# Editing a nanobody against C. elegans profilin-1

The target is profilin-1 (pfn-1), an actin-binding protein from Caenorhabditis elegans: MSGWNAYIDTMTAAAPSIKRCAIVGAADGSVWARTEADNVFKASEEELKTFVALFNDVTQVPAKGADIEGVHYVVPRTEESLIFGKKENTGFFAVKTKSAVLIAVYEGPNEVAAQVRKAVESMQTYLNNAGY

The starting binder is a 120-residue nanobody (VHH): EVQLVESGGGLVQPGGSLTLSCAASGFTFDDYALAWYRQAPGKKRELVAGISSGGDTVYMDSVKGRFTISRDNAKNSVYLQMNSLRAEDTAVYYCAAPKPPTEGYGFDYWGQGTLVTVSS

A model of the two together, with the target as the first chain:
């Protein structure tokens, strides 16, 4: 529990535009860690289960978009282990590892999206190399 | 080569309506989400509306109920119906599409834009 919170802290420190983020189990969406307190990541268990299942076939996601925290995002395109969405001045990046899905919700203009993606993908690589 | 060509902009009175059109070519139109962005003077571009390849839509809050995005896959076209226009809707409107497998910033291809001016 507290060990997984350090990864949340690492991602939010690497990209300050991240407002909320979580690490959830890839099989069932169970929350391993998330931002807490004033910036709680507020996705329901049912929503997270549906969300992680999108990685079973990412090619279908642009057709429907994606929902997280009760917000519907347009998904411009996907990559094999990456889904990202846009709505107004907000967006998300989500990546899959062996065992987990990392989700980062950010606010700000498109110029910050590269920082958020890099932070999430760096953690993806780290967790995959650690067997997760 | 991807091309996105916007049309339909112009001068309109407050409360008026315009329909923007975007003709797209150079990619498999049916497979991608498309979006309209706008940029007002001195402001950053903002996502106005998006439409998934399957027809699901998102809108910025200030245009919900007034603007409608739609697509016609047979014509490789996306539209923005703008009703109840207000002065704050004045902007250059851009049609946007994602690049094929590249770094993910979102909608990376842009047309040259069409100017909408809402003024009495």
């Amino acid at each position: 529990m507290s060990g997984w919170n350090a990864y949340i802290d690492t991602m939010t420190a690497a990209a300050p535009s991240i407002k909320r983020c979580a690490i959830v189990g890839a099989a069932d969406g169970s929350v391993w860690a998330r931002t807490e307190a004033d910036n709680v990541f507020k996705a329901s268990e049912e929503e997270l289960k549906t969300f992680v299942a999108l990685f079973n076939d990412v090619t279908q996601v642009p057709a429907k978009g994606a929902d997280i925290e009760g917000v519907h995002y347009v998904v411009p395109r996907t990559e094999e282990s990456l889904i990202f969405g846009k709505k107004e001045n907000t967006g998300f990046f989500a990546v899959k590892t062996k065992s987990a899905v990392l989700i980062a919700v950010y606010e700000g203009p498109n110029e910050v999206a590269a920082q958020v993606r890099k932070a999430v993908e760096s953690m993806q690589t780290y967790l995959n190399n650690a067997g997760y | 080569e991807v091309q996105l060509v916007e049309s339909g902009g112009g001068l309109v009175q407050p409360g008026g309506s315009l329909t923007l059109s975007c003709a797209a070519s150079g990619f498999t139109f049916d497979d991608y989400a498309l979006a309209w962005y706008r940029q007002a003077p001195g402001k950053k571009r903002e996502l106005v509306a998006g439409i998934s390849s399957g027809g699901d839509t998102v809108y910025m809050d200030s245009v919900k109920g007034r603007f409608t995005i739609s697509r016609d896959n047979a014509k490789n076209s996306v539209y923005l119906q703008m009703n109840s226009l207000r002065a704050e809707d004045t902007a250059v409107y851009y049609c946007a599409a994602p690049k094929p497998p590249t770094e993910g910033y979102g909608f990376d291809y842009w047309g040259q834009g069409t100017l909408v001016t809402v003024s009495s």

Numbering is sequential along each chain and follows no antibody scheme. The site on profilin centres on a strand, His72 to Val74, and the following loop, Val75 to Glu79. Around these lie a helical stretch at Pro62 to Lys64, strand residues Phe84, Lys86 and Lys87, loop residue Glu88, and a helix carrying Asn110, Ala113, Ala114 and Arg117.

All structures and changes in binding here are computed, not measured. Each variant is compared with its parent, the best design so far.

## 1. Thr102Asp

Thr102Asp, in CDR3, is predicted to bind as poorly as the parent. Neither design settles into a reliable pose, so there are no contacts to interpret, and the added negative charge brings no visible benefit. The starting design remains the parent.

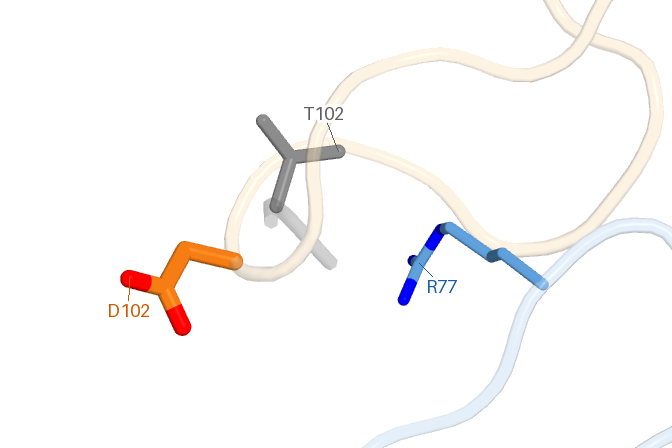
Thr102Asp beside target Arg77, with the old side chain in gray, the new one in orange and target residues in blue. In every panel, a dashed line is a polar contact in that particular model; the text follows the consensus of the predictions, so the two can differ.

## 2. Asp30Arg

The Asp30Arg substitution in CDR1 leaves predicted affinity just as poor. Reversing the charge still gives no dependable placement on profilin, and the edit is dropped.

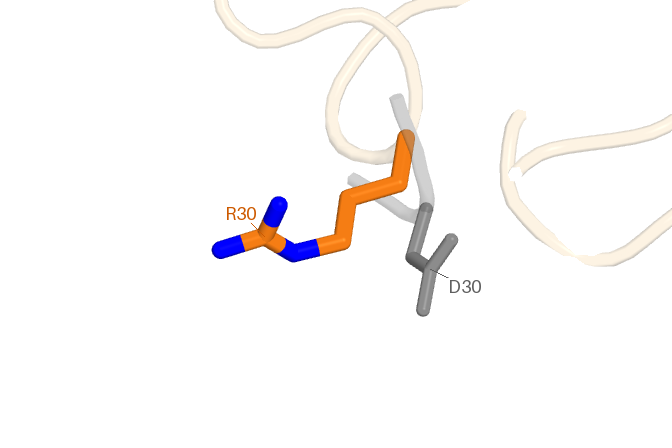
Asp30Arg, with no target residue near enough to draw.

## 3. Thr102Pro

Against the target, the CDR3 variant Thr102Pro is predicted to perform far better than the parent. The nanobody now has a well-defined pose, with a backbone hydrogen bond from its Pro102 to target Arg117.

Because that contact uses the main chain, the benefit plausibly comes from loop shape: proline may favor a turn that threonine and aspartate adopt less readily. This variant becomes the parent.

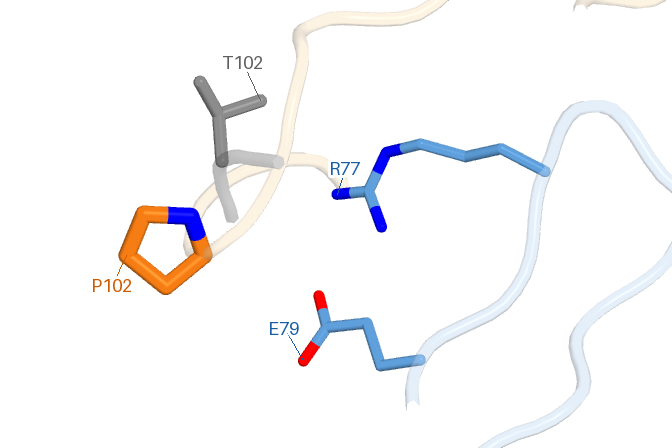
Thr102Pro with target Arg77 and Glu79.

## 4. Ala33Pro

Ala33Pro, in CDR1, is expected to bind far more loosely than the parent. The binder's Ala33 rests against target Pro76 and shares a main-chain hydrogen bond with it, whereas the variant has no reliable pose.

Proline lacks an amide hydrogen, so target Pro76 must be the acceptor in that bond. Putting proline on the binder side removes the donor, a likely cause of the loss. Ala33 stays.

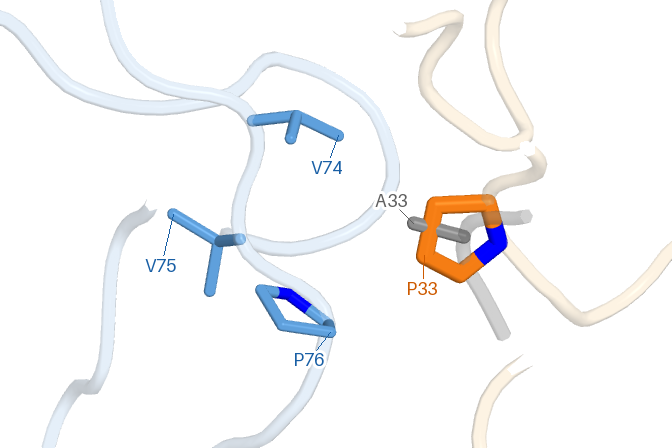
Ala33Pro with target Val74, Val75 and Pro76.

## 5. Pro102Tyr

The Pro102Tyr substitution reduces predicted affinity. The parent's backbone bond from this CDR3 position to target Arg117 gives way to an uncertain placement. Tyrosine has the same carbonyl to offer, which suggests that the difficulty is loop shape or the bulky ring. Pro102 is kept.

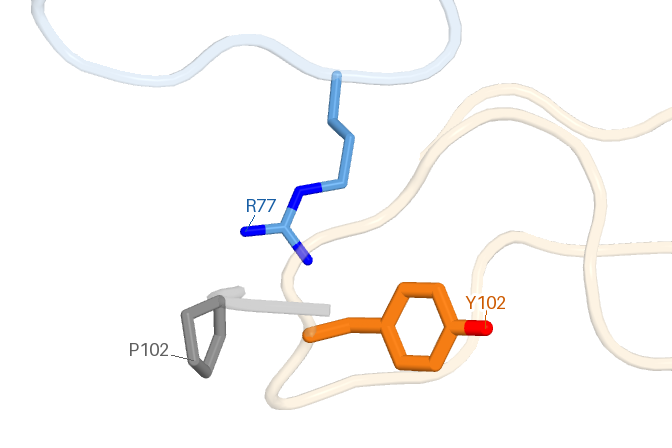
Pro102Tyr with target Arg77, the old binder laid onto the new pose.

## 6. Gly50Leu + Pro101Asp + Phe107Trp

In the prediction, Gly50Leu + Pro101Asp + Phe107Trp performs far worse than the parent. In the parent's CDR3, Pro101 lies against target Arg77 and Glu79. Binder Phe107 nestles against target Val74, Pro76 and Lys86, with a backbone bond to Asn110. Gly50, in CDR2, makes no consistent contact.

The variant cannot be placed with confidence and is dropped. Aspartate might repel target Glu79, and tryptophan or leucine might be too large, but their effects cannot be separated.

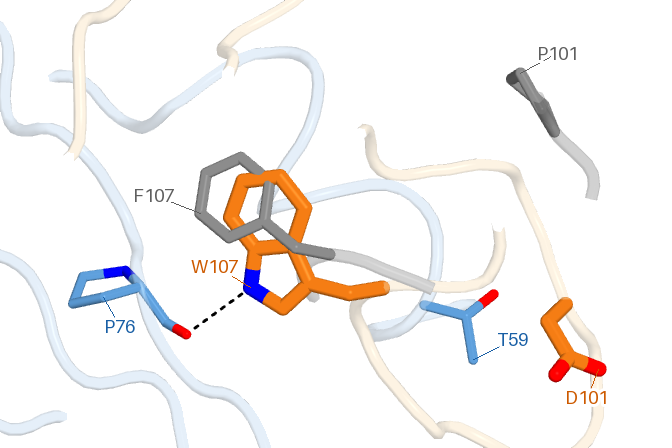
Phe107Trp and Pro101Asp with target Thr59 and Pro76, the old binder laid onto the new pose.

## 7. Thr57Ile

Thr57Ile, in CDR2, is modelled as a looser binder than the parent. Binder Thr57 only grazes target His72, yet trading its hydroxyl for more hydrocarbon leaves no trustworthy pose. The contacts do not explain this result. Thr57 stays.

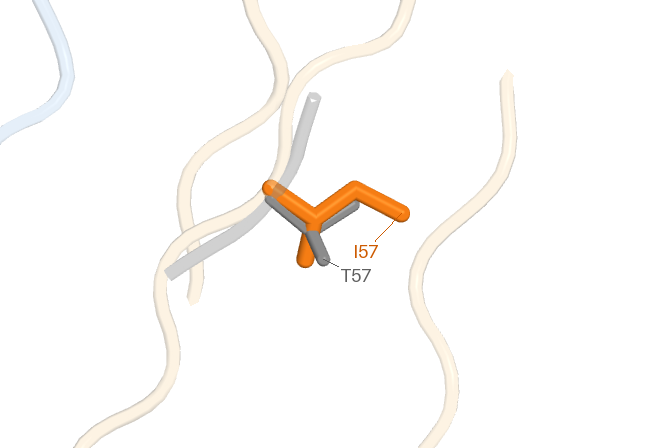
Thr57Ile, with no target residue near enough to draw.

## 8. Ala33Val

The Ala33Val substitution probably reduces predicted affinity, though the result carries some doubt. Unlike proline, valine could still donate CDR1's backbone bond to target Pro76, but the pose again becomes uncertain. Its branched side chain may crowd a spot where the two main chains come close. Alanine is retained.

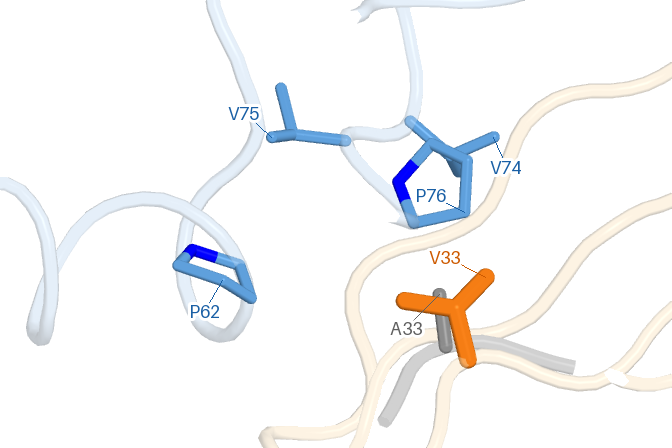
Ala33Val with target Pro62, Val74, Val75 and Pro76.

## 9. Ser52Gly + Pro100Glu + Tyr109Ser

Against the target, Ser52Gly + Pro100Glu + Tyr109Ser is computed to perform far better than the parent. In CDR2, Ser52 contacts target Ala63 and hydrogen-bonds to its backbone, while Gly52 only brushes target Pro62 and Val74. Its neighbours gain packing, however: binder Ser53 against target Pro62, and binder Asp56 against target Lys64.

In CDR3, position 100 skims target Arg77 before and after, and position 109 has no steady contact in either design. Removing the serine side chain may let CDR2 sit more snugly, but no single edit can be credited. All three carry forward.

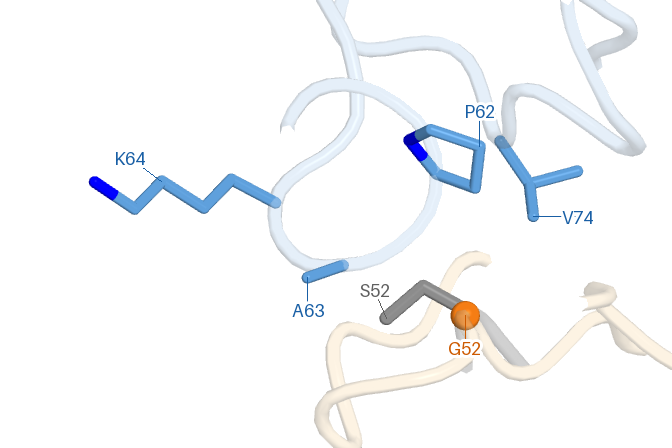
Ser52Gly with target Pro62, Ala63, Lys64 and Val74.

## 10. Gly55Asp + Pro101Thr + Pro102Gly

Gly55Asp + Pro101Thr + Pro102Gly is expected to bind about as well as the parent. Position 55 in CDR2 stays in marginal contact with target Ala63. In CDR3, Thr101 loses proline's packing against target Arg77 and Glu79, and the backbone bond from binder position 102 moves from target Arg117 to Arg77.

Binder Glu103 gives up its own backbone bond to target Arg77 and leans on Arg117, close to the like charge of target Glu121. Binder Val58 gains contact with target Lys87.

These trades appear to cancel. Glycine, like proline, is common in turns, so the binder may need the right bend at 102 more than rigidity. The parent is unchanged.

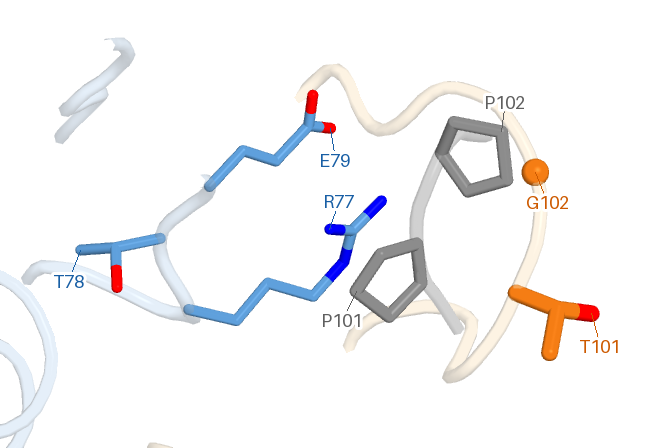
Pro102Gly and Pro101Thr with target Arg77, Thr78 and Glu79.

## 11. Asp31Phe + Ser53Ile + Asp56Gln

Together, Asp31Phe + Ser53Ile + Asp56Gln greatly reduce predicted affinity. In the parent, Asp31 of CDR1 hardly reaches target Pro62, but both CDR2 residues are well engaged. Binder Ser53 sits against target Pro62 and hydrogen-bonds to the backbones of Pro62 and Ala63. Binder Asp56 lies against target Lys64 and His72, hydrogen-bonding to the histidine.

The variant has no dependable pose. Isoleucine lacks a hydroxyl and glutamine removes a negative charge beside a lysine, so either could contribute, as could the new phenylalanine. None is kept.

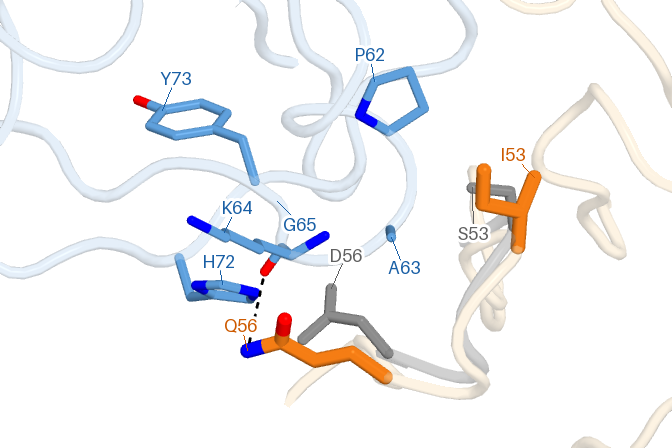
Asp56Gln and Ser53Ile with target Pro62, Ala63, Lys64, Gly65, His72 and Tyr73.

## 12. Ser53Thr + Tyr59Phe + Ser109Tyr

The Ser53Thr + Tyr59Phe + Ser109Tyr variant is predicted to perform better than the parent. In CDR2, Thr53 keeps a hydroxyl and all of serine's contacts with target Pro62 and Ala63, while Phe59 preserves the backbone bond to target Lys87. CDR3 position 109 returns to its original tyrosine, still without steady contact.

These unchanged contacts do not explain the gain, and the edits are not isolated. The variant becomes the parent.

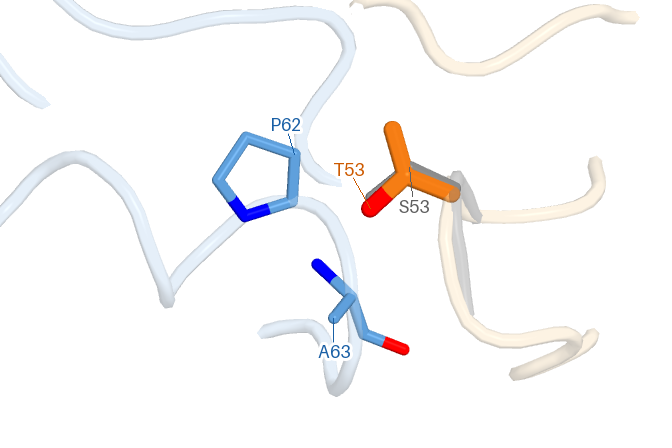
Ser53Thr with target Pro62 and Ala63.

## 13. Asp56Ser + Pro102Lys + Phe107Glu

Asp56Ser + Pro102Lys + Phe107Glu is modelled as far looser than the parent. No reliable pose remains, and each edit offers a possible reason.

Serine in CDR2 may not replace aspartate's contacts with target Lys64 and His72. In CDR3, lysine brings positive charge to a position bonded to target Arg117, and glutamate puts a charge where an aromatic ring covers target Val74 and Pro76. The parent stands.

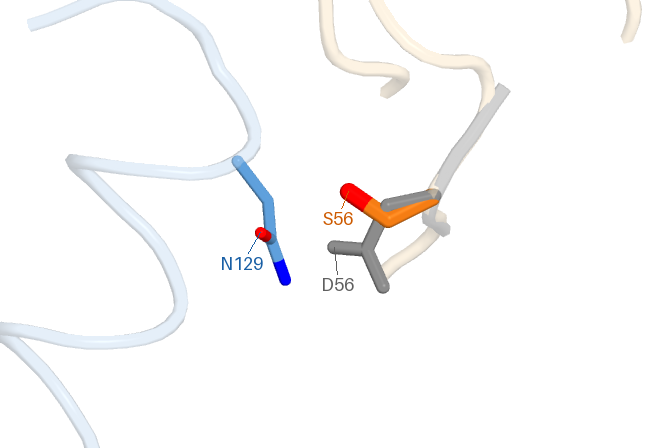
Asp56Ser with target Asn129, the old binder laid onto the new pose.

## 14. Gly50Phe + Gly106Phe

The Gly50Phe + Gly106Phe pair sharply reduces predicted affinity. Gly50 in CDR2 lightly touches target Val74, and Gly106 in CDR3 just reaches target Pro76, Phe84 and Lys86. With both rings added, the nanobody has no convincing placement.

A light contact need not mean spare room. Either ring may clash, or a loop may need glycine's backbone freedom. Both edits are dropped.

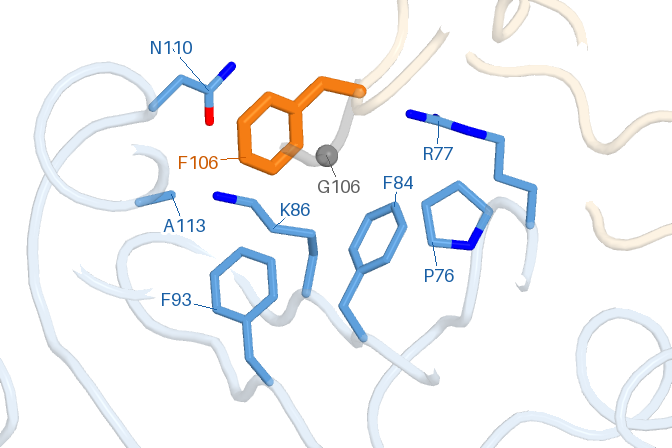
Gly106Phe with target Pro76, Arg77, Phe84, Lys86, Phe93, Asn110 and Ala113.

## The best design and what the target wants

The best design is variant 12, which carries Ser52Gly + Ser53Thr + Tyr59Phe + Pro100Glu + Thr102Pro relative to the start. It is predicted to bind far better than the starting nanobody, with a confidently modelled interface.

Its sequence is: EVQLVESGGGLVQPGGSLTLSCAASGFTFDDYALAWYRQAPGKKRELVAGIGTGGDTVFMDSVKGRFTISRDNAKNSVYLQMNSLRAEDTAVYYCAAPKEPPEGYGFDYWGQGTLVTVSS

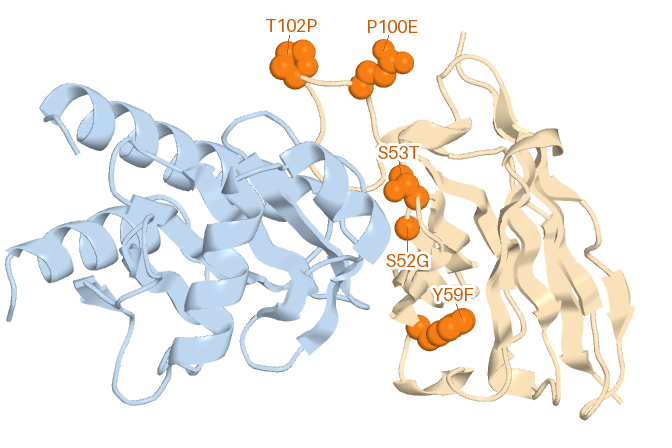
The final complex, with the target in pale blue, the binder in pale orange and side chains that differ from the start as orange spheres.

The predictions favor a binder that covers target Val74 and Pro76 with nonpolar side chains: a small Ala33 with a free backbone amide, an aromatic Phe107, and support from Val58 and Pro98. Toward target Pro62 to Lys64 and His72, they favor a compact CDR2 with Gly52, a small hydroxyl residue at 53 and Asp56, although these preferences come from combined edits. At the rim, framework Leu47 and Met60 meet target Glu88, and binder Asp61 forms a salt bridge with target Lys87.

CDR3 holds target Arg77 and Arg117 largely through backbone hydrogen bonds, while its Tyr105 lies along target Ala113, Ala114 and Arg117. The favored residue at binder position 102 is a turn former, proline, with glycine tolerated in one combination.

On the binder, the predictions argue against proline and probably valine at 33, isoleucine at 57 and tyrosine at 102. With less certainty about the individual edits, they also disfavor bulk at 50 and 106 and replacing Asp56 or Phe107.